Target, a BetR domain protein: MNKAKLYSALAMKEMHVNDFLKELNNHGLKLSKSAYYSRIRGEQEFDIKEIKTIVKVLNLTREEMNDIFFGELVS

Starting nanobody (VHH): EVQLVESGGGLVQPGRSLTLSCAASGFPFEGYILGWYRQAPGKQRELVAGITNLGTLYADSVKGRFTISRDNAKNSIYLQMNSLRPEDTALYYCAAVDFTDSDGEYWGQGTQVTVSS

This is the structural model for those sequences.
């Protein structure tokens, strides 16, 4: 996962982490702050269903989604 | 009708390899995110690997051992599983998820992989 591009997408929406997690919850994804930061640190990957929800909340294009989530960023 | 059919599961010894296959029909393959999930008894289903036309994604537990690939001409994805361990024992599912505004989410019936001496 490319965290710099995710942060850029959040910044474009003027969303802080708490706002983002609240909007994810409104779309049916209950993601704790701890769970979110484990993904950001690369300790876990976002699930495909989590990615789908993030795409909806941030209104990402298919290319943006691929650029954020589907690169070889892990060992 | 949408169909995902897994194959290639079996009983193997630790350290050996298996290749799983998933054949898809009934939908445009290119518009979906495809992946492999697994579920061990008494555990939650977990993502193993995902693939789009632009990239791949792996769970930490399988990085460097498993490789996902796709063959658009055959409407198929594959999971090459090397250096198998007993903890890889699970029912492996193929999944397809449409990221357009449709509600498309499709699952196969699963293929059993058992790693035991």
């Amino acid at each position: 996962m490319n965290k710099a591009k995710l942060y850029s997408a959040l910044a474009m929406k003027e969303m802080h982490v708490n706002d983002f997690l609240k909007e994810l919850n409104n779309h049916g994804l209950k993601l704790s702050k701890s769970a979110y930061y484990s993904r950001i640190r690369g300790e876990q990957e976002f699930d495909i269903k989590e990615i789908k929800t993030i795409v909806k909340v941030l209104n990402l294009t298919r290319e943006e989604m691929n650029d954020i989530f589907f690169g070889e960023l892990v060992s | 009708e949408v169909q995902l059919v897994e194959s290639g599961g079996g009983l193997v010894q630790p350290g050996r390899s298996l290749t799983l296959s998933c054949a898809a029909s009934g939908f445009p393959f290119e518009g979906y995110i495809l992946g492999w999930y697994r579920q061990a008894p008494g555990k939650q289903r977990e993502l193993v690997a995902g693939i789009t036309n632009l990239g791949t994604l792996y769970a930490d537990s399988v990085k460097g051992r498993f490789t996902i690939s796709r063959d658009n001409a055959k409407n198929s994805i594959y999971l090459q599983m090397n250096s198998l361990r007993p903890e890889d024992t699970a029912l492996y599912y193929c999944a397809a998820v449409d990221f357009t505004d449709s509600d498309g989410e499709y699952w196969g019936q699963g293929t059993q992989v058992t790693v035991s001496s």

The site comprised a hydrophobic patch of target I48, M65 and F70, bordered by E45, D47, K49, K52, R62, N66 and the C-terminal loop. Structures and changes in binding were all predicted; none was measured. Numbering is sequential along each chain, and residues are the binder's unless called the target's.

Trial 1 made F99L in CDR3, where phenylalanine lay against target I48, I51, K52 and M65. Predicted binding was about the same, and the starting design remained the running best. Leucine kept only target M65, but new contacts from Y37 and E105 may have compensated.

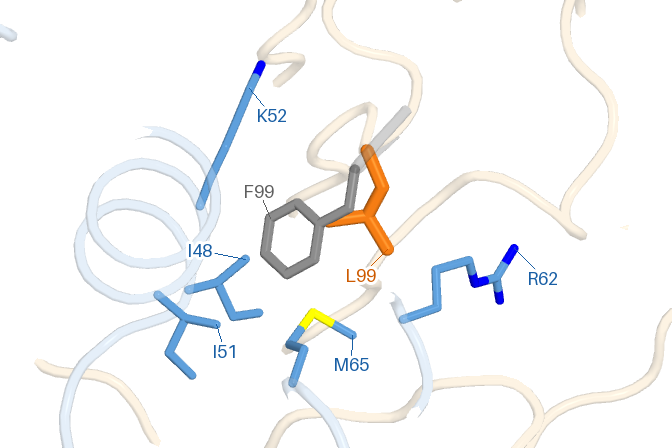
F99L (old side chain gray, new orange) is shown with target I48, I51, K52 and M65 (blue). Each close-up shows one of several predicted models, with close polar atoms joined by dashes; only those that persist from model to model count as bonds in the text.

Trial 2 made G35R at a CDR1 glycine without lasting target contact. The variant was inferior by the score. It could not be placed reliably on the target, perhaps because arginine needed more room than the position offered.

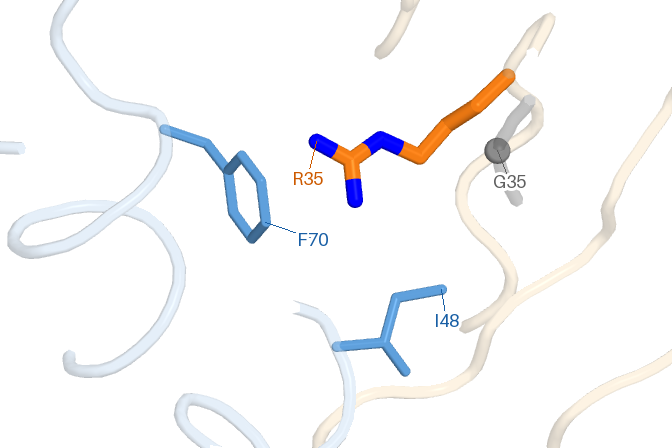
G35R is shown with target I48 and F70.

Trial 3 combined T56A in CDR2 with D98S in CDR3. Threonine had grazed target F70, G71 and E72, and aspartate had grazed target K52. The pair was expected to enhance affinity greatly and became the running best. A56 formed backbone-to-backbone hydrogen bonds with target G71 and E72, A56 and Y58 leaned on target E72, and the S98 backbone bonded to target K52. Smaller side chains plausibly let the backbones approach, although neither edit was isolated here.

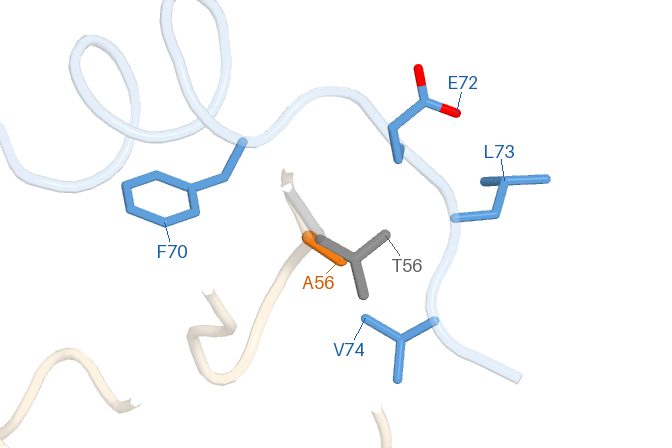
T56A is shown with target F70 and E72.

Trial 4 made G31S and L34M in CDR1 and L57M in CDR2. G31 had no regular partner, L34 brushed target I48, and L57 rested on target E45 and F70. Predicted to bind more tightly, this design was carried forward. M57 kept both partners, S31 brushed target R62, M34 made no lasting contact, and A56 added a backbone bond to target F70. Flexible methionine may have helped CDR2 settle, but the gain belonged to the set.

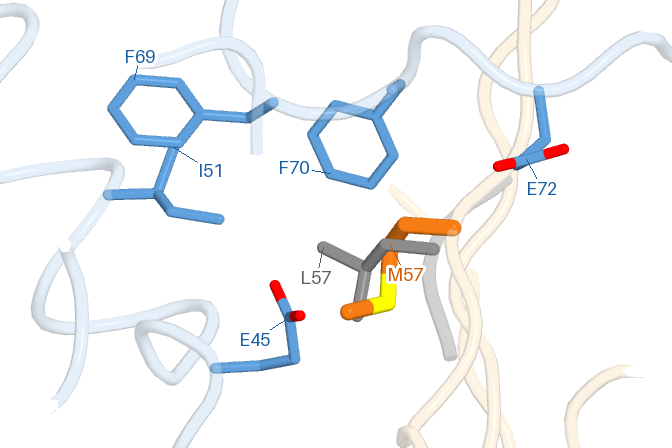
L57M is shown with target E45 and F70.

Trial 5 paired S31D, near target R62, with M57N, where methionine covered target E45 and F70. The variant was far inferior by the score. D31 formed a salt bridge with target R62, and N57 bonded to the target F69 backbone, but N57 left target E45 and A56 stopped packing against target E72. The polar gains apparently could not replace the lost packing.

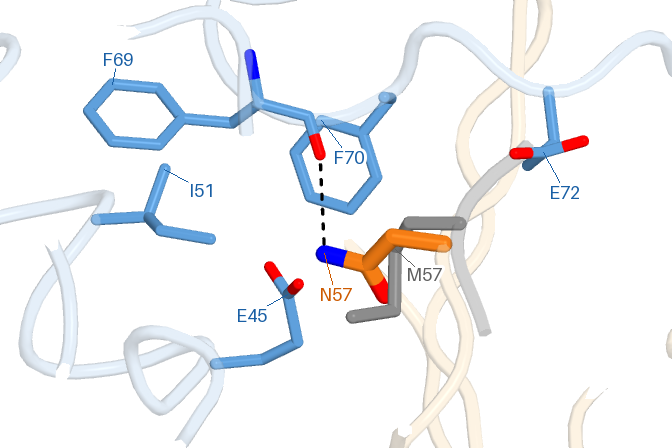
M57N is shown with target E45, F69 and F70.

Trial 6 changed the same methionine alone, as M57V. This edit was expected to reduce affinity sharply. Valine still reached target E45 and F70, yet T52 lost its packing against target N66, and A56 against target E72. A short, branched side chain probably supported the surrounding loop less well.

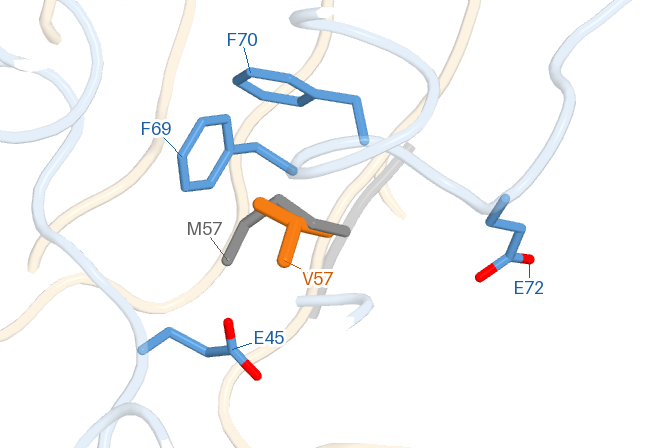
M57V is shown with target E45 and F70.

Trial 7 combined L54R, M57F and F99Y. L54 in CDR2 had touched target N66, M57 target E45 and F70, and F99 by then target V55, R62 and M65. The design was predicted to bind far more weakly. No reliable complex emerged, so crowding by three larger side chains was only a possible explanation.

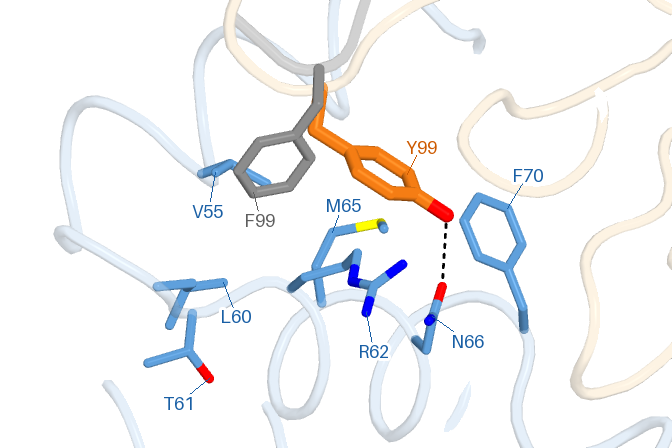
F99Y is shown with target V55, R62 and M65.

Trial 8 made I51L in CDR2, where isoleucine met target V74. The variant was level by the score and was not retained. Leucine met the same residue, suggesting that branching mattered little here.

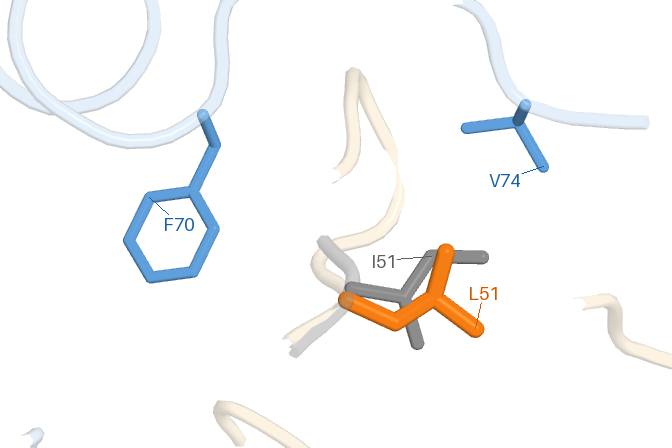
I51L is shown with target F70 and V74.

Trial 9 joined I51V with Y58W, at CDR2 residues resting on target V74 and E72, respectively. Weaker binding was predicted. Tryptophan kept its partner, but valine only grazed target F70 and V74, and A56 lost its packing against target E72. The hold on the target's terminal loop seemed to loosen, through either edit or both.

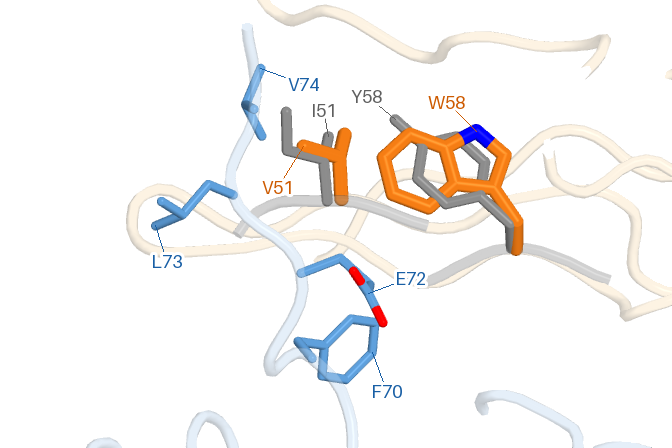
Y58W and I51V are shown with target E72 and V74.

Trial 10 made L54T, M57V and Y58N, replacing side chains that lay against target N66, E45 and F70, and E72, respectively. The set was expected to reduce affinity. T54 hydrogen-bonded to target N66 and N58 to target E72, while A56 lost its bond to target G71 and its packing against target E72. Valine at 57, already unfavorable alone, probably contributed despite keeping its partners.

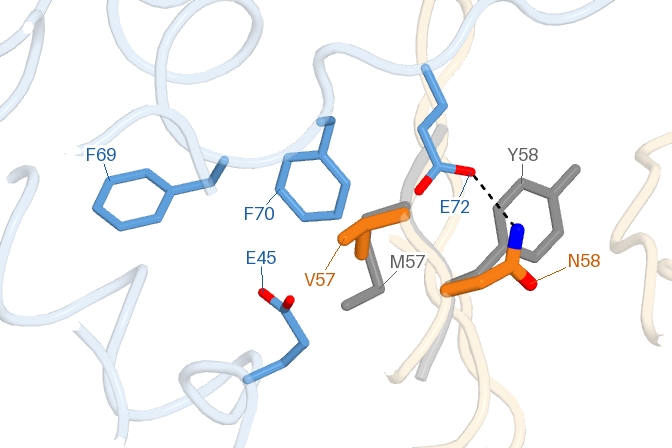
M57V and Y58N are shown with target E45, F70 and E72.

Trial 11 combined S31E, where serine brushed target R62, with F99W, where phenylalanine met target V55, R62 and M65. Predicted affinity hardly moved, and the running best stood. Glutamate found no stable partner, while tryptophan added target T61, suggesting room for a larger ring without evident benefit.

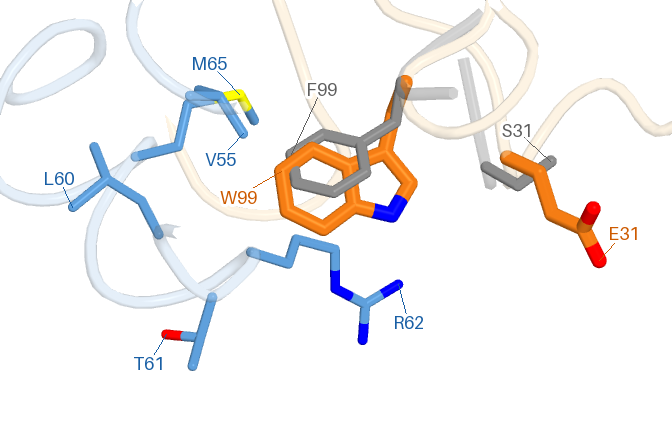
F99W and S31E are shown with target V55, T61, R62 and M65.

Trial 12 made I51R at the isoleucine touching target V74. The variant was comparable by the score and was set aside. Arginine preserved that contact, presumably through its aliphatic stem, although A56 no longer packed against target E72.

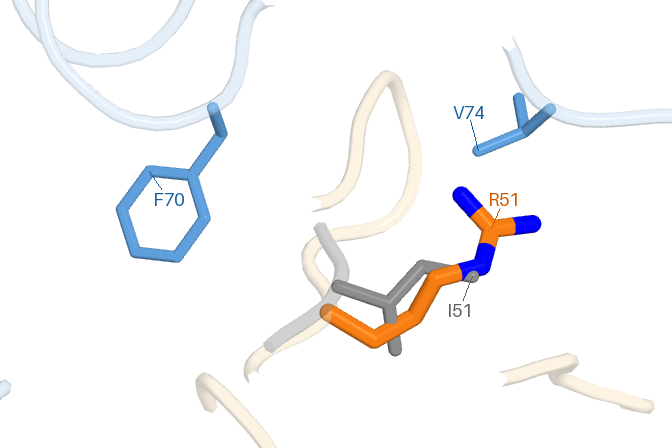
I51R is shown with target F70 and V74.

Trial 13 made G55H, Y58L and F99L. G55 in CDR2 had skimmed target N66, F70, E72 and V74, Y58 had rested on target E72, and F99 on target V55, R62 and M65. Expected affinity was essentially unchanged, and the edits were dropped. Histidine bonded to target N66 and lay against target N66, F70 and L73, while L99 met target K52, R62 and M65. However, L58 only grazed target E72, T52 and L54 lost packing against target N66, and A56 lost its bond to target F70. Gains and losses may have cancelled.

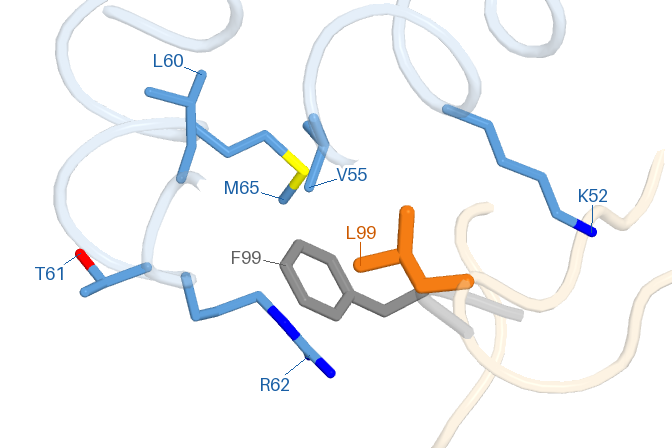
F99L is shown with target K52, R62 and M65.

Trial 14 paired F99L, removing the same ring, with T100S at a CDR3 residue lacking lasting target contact. The design was superior by the score and became the running best. Leucine lay against target K52 and M65, and serine remained unengaged. Since F99L alone had been neutral in the starting design, the gain may have depended on T100S or on the edits adopted since.

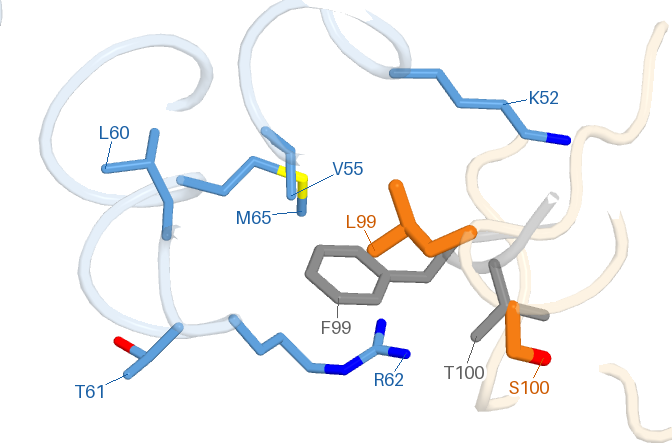
F99L and T100S are shown with target K52 and M65.

Trial 15 made I33L and M34L in CDR1. I33 had covered target I48, M65 and F70, while M34 now brushed target I48. The variant was predicted to bind more weakly. Both leucines kept these partners, but packing was lost between T52 and target N66 and between L99 and target K52, which V97 now touched. An altered shape over the central patch may have shifted the neighboring loops.

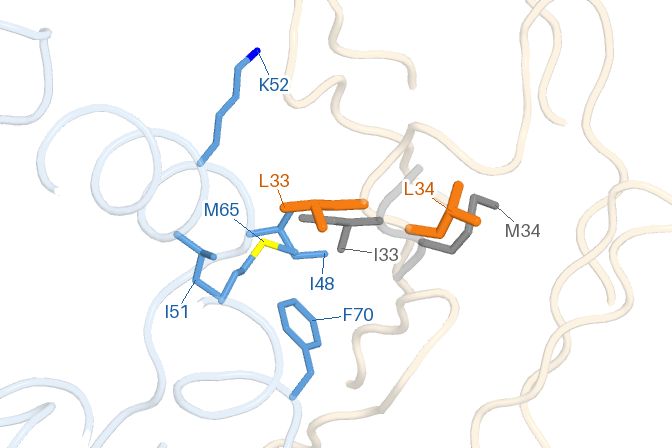
I33L and M34L are shown with target I48, M65 and F70.

Trial 16 made A59V in CDR2, where alanine scarcely reached target E45. The edit was expected to enhance affinity and joined the running best. Valine packed against target E45, its extra methyl groups probably filling a small gap beside the glutamate.

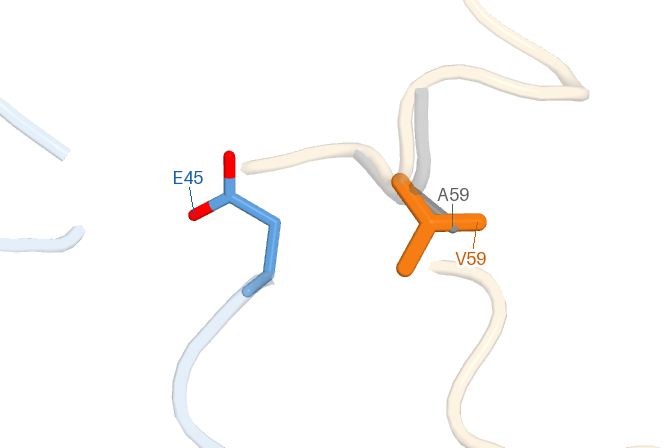
A59V is shown with target E45.

Trial 17 combined G50I and A56N in CDR2 with D101P in CDR3. G50 had grazed target F70, A56 had bonded to the backbone of target F70, G71 and E72, and the D101 backbone had bonded to target K52. Far weaker binding was predicted. There was no dependable complex to inspect; bulk near target F70 or proline's backbone constraint could have been responsible.

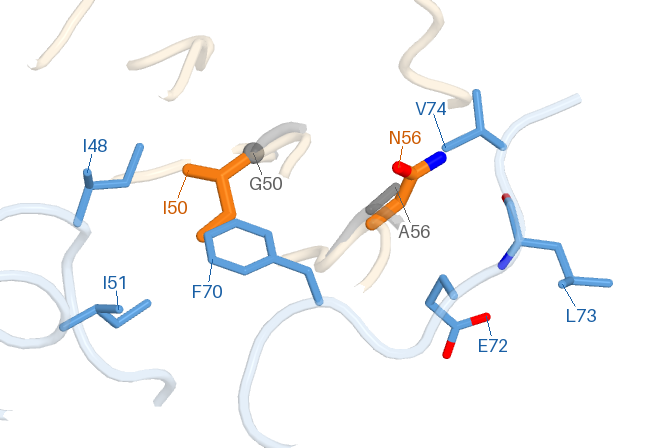
A56N and G50I are overlaid on the earlier design's pose, with target I48, F70 and E72.

Trial 18 made T52N and A56T. T52 in CDR2 had hydrogen-bonded to target N66 and packed against it and target F70, while A56 lay along target F70 to E72. By the score, the variant was far inferior. N52 kept only target F70. T56 still bonded to target G71 and E72 but lost the bond to target F70 and the packing against target E72, and S31 lost its backbone bond to target R62. Losing the grip on target N66 and adding bulk at 56 may both have mattered.

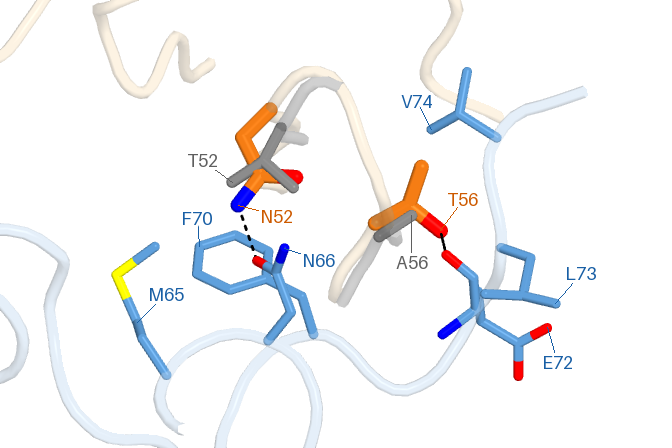
A56T and T52N are shown with target N66, F70 and E72.

The overall best was the design from trial 16, predicted to bind far more tightly than the start. It carried G31S, L34M, T56A, L57M, A59V, D98S, F99L and T100S.

Final sequence: EVQLVESGGGLVQPGRSLTLSCAASGFPFESYIMGWYRQAPGKQRELVAGITNLGAMYVDSVKGRFTISRDNAKNSIYLQMNSLRPEDTALYYCAAVSLSDSDGEYWGQGTQVTVSS

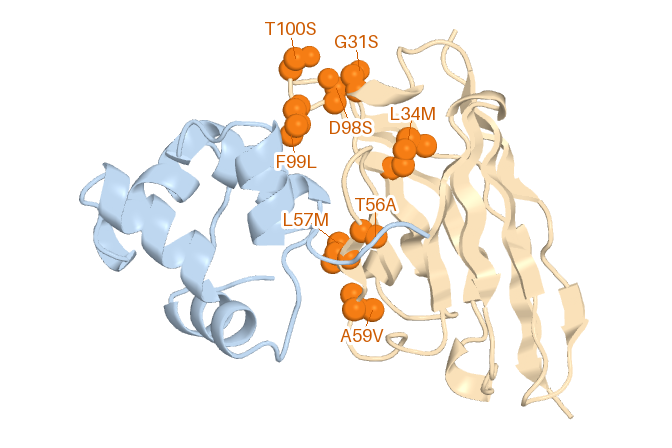
The final complex is shown with the target pale blue, the binder pale orange and side chains differing from the start as orange spheres.

The predictions favored a binder that covered target I48, M65 and F70 with hydrophobic side chains (I33, Y37, L47, M57, V97 and L99) and paired its CDR2 backbone with target F70 to E72. That arrangement went with a small alanine at 56, a long, flexible methionine at 57, valine at 59 against target E45, and threonine at 52 bonded to target N66. Polar contacts completed it: Y37 to target D47, E105 to target K49, the S31 backbone to target R62, and the S98 and D101 backbones to target K52. Position 51 tolerated side chains long enough to reach target V74, and position 99 did not require a ring. The predictions disfavored arginine at 35, valine at 57, and combinations that enlarged 50 or 56 or traded CDR2 packing for polar side-chain bonds.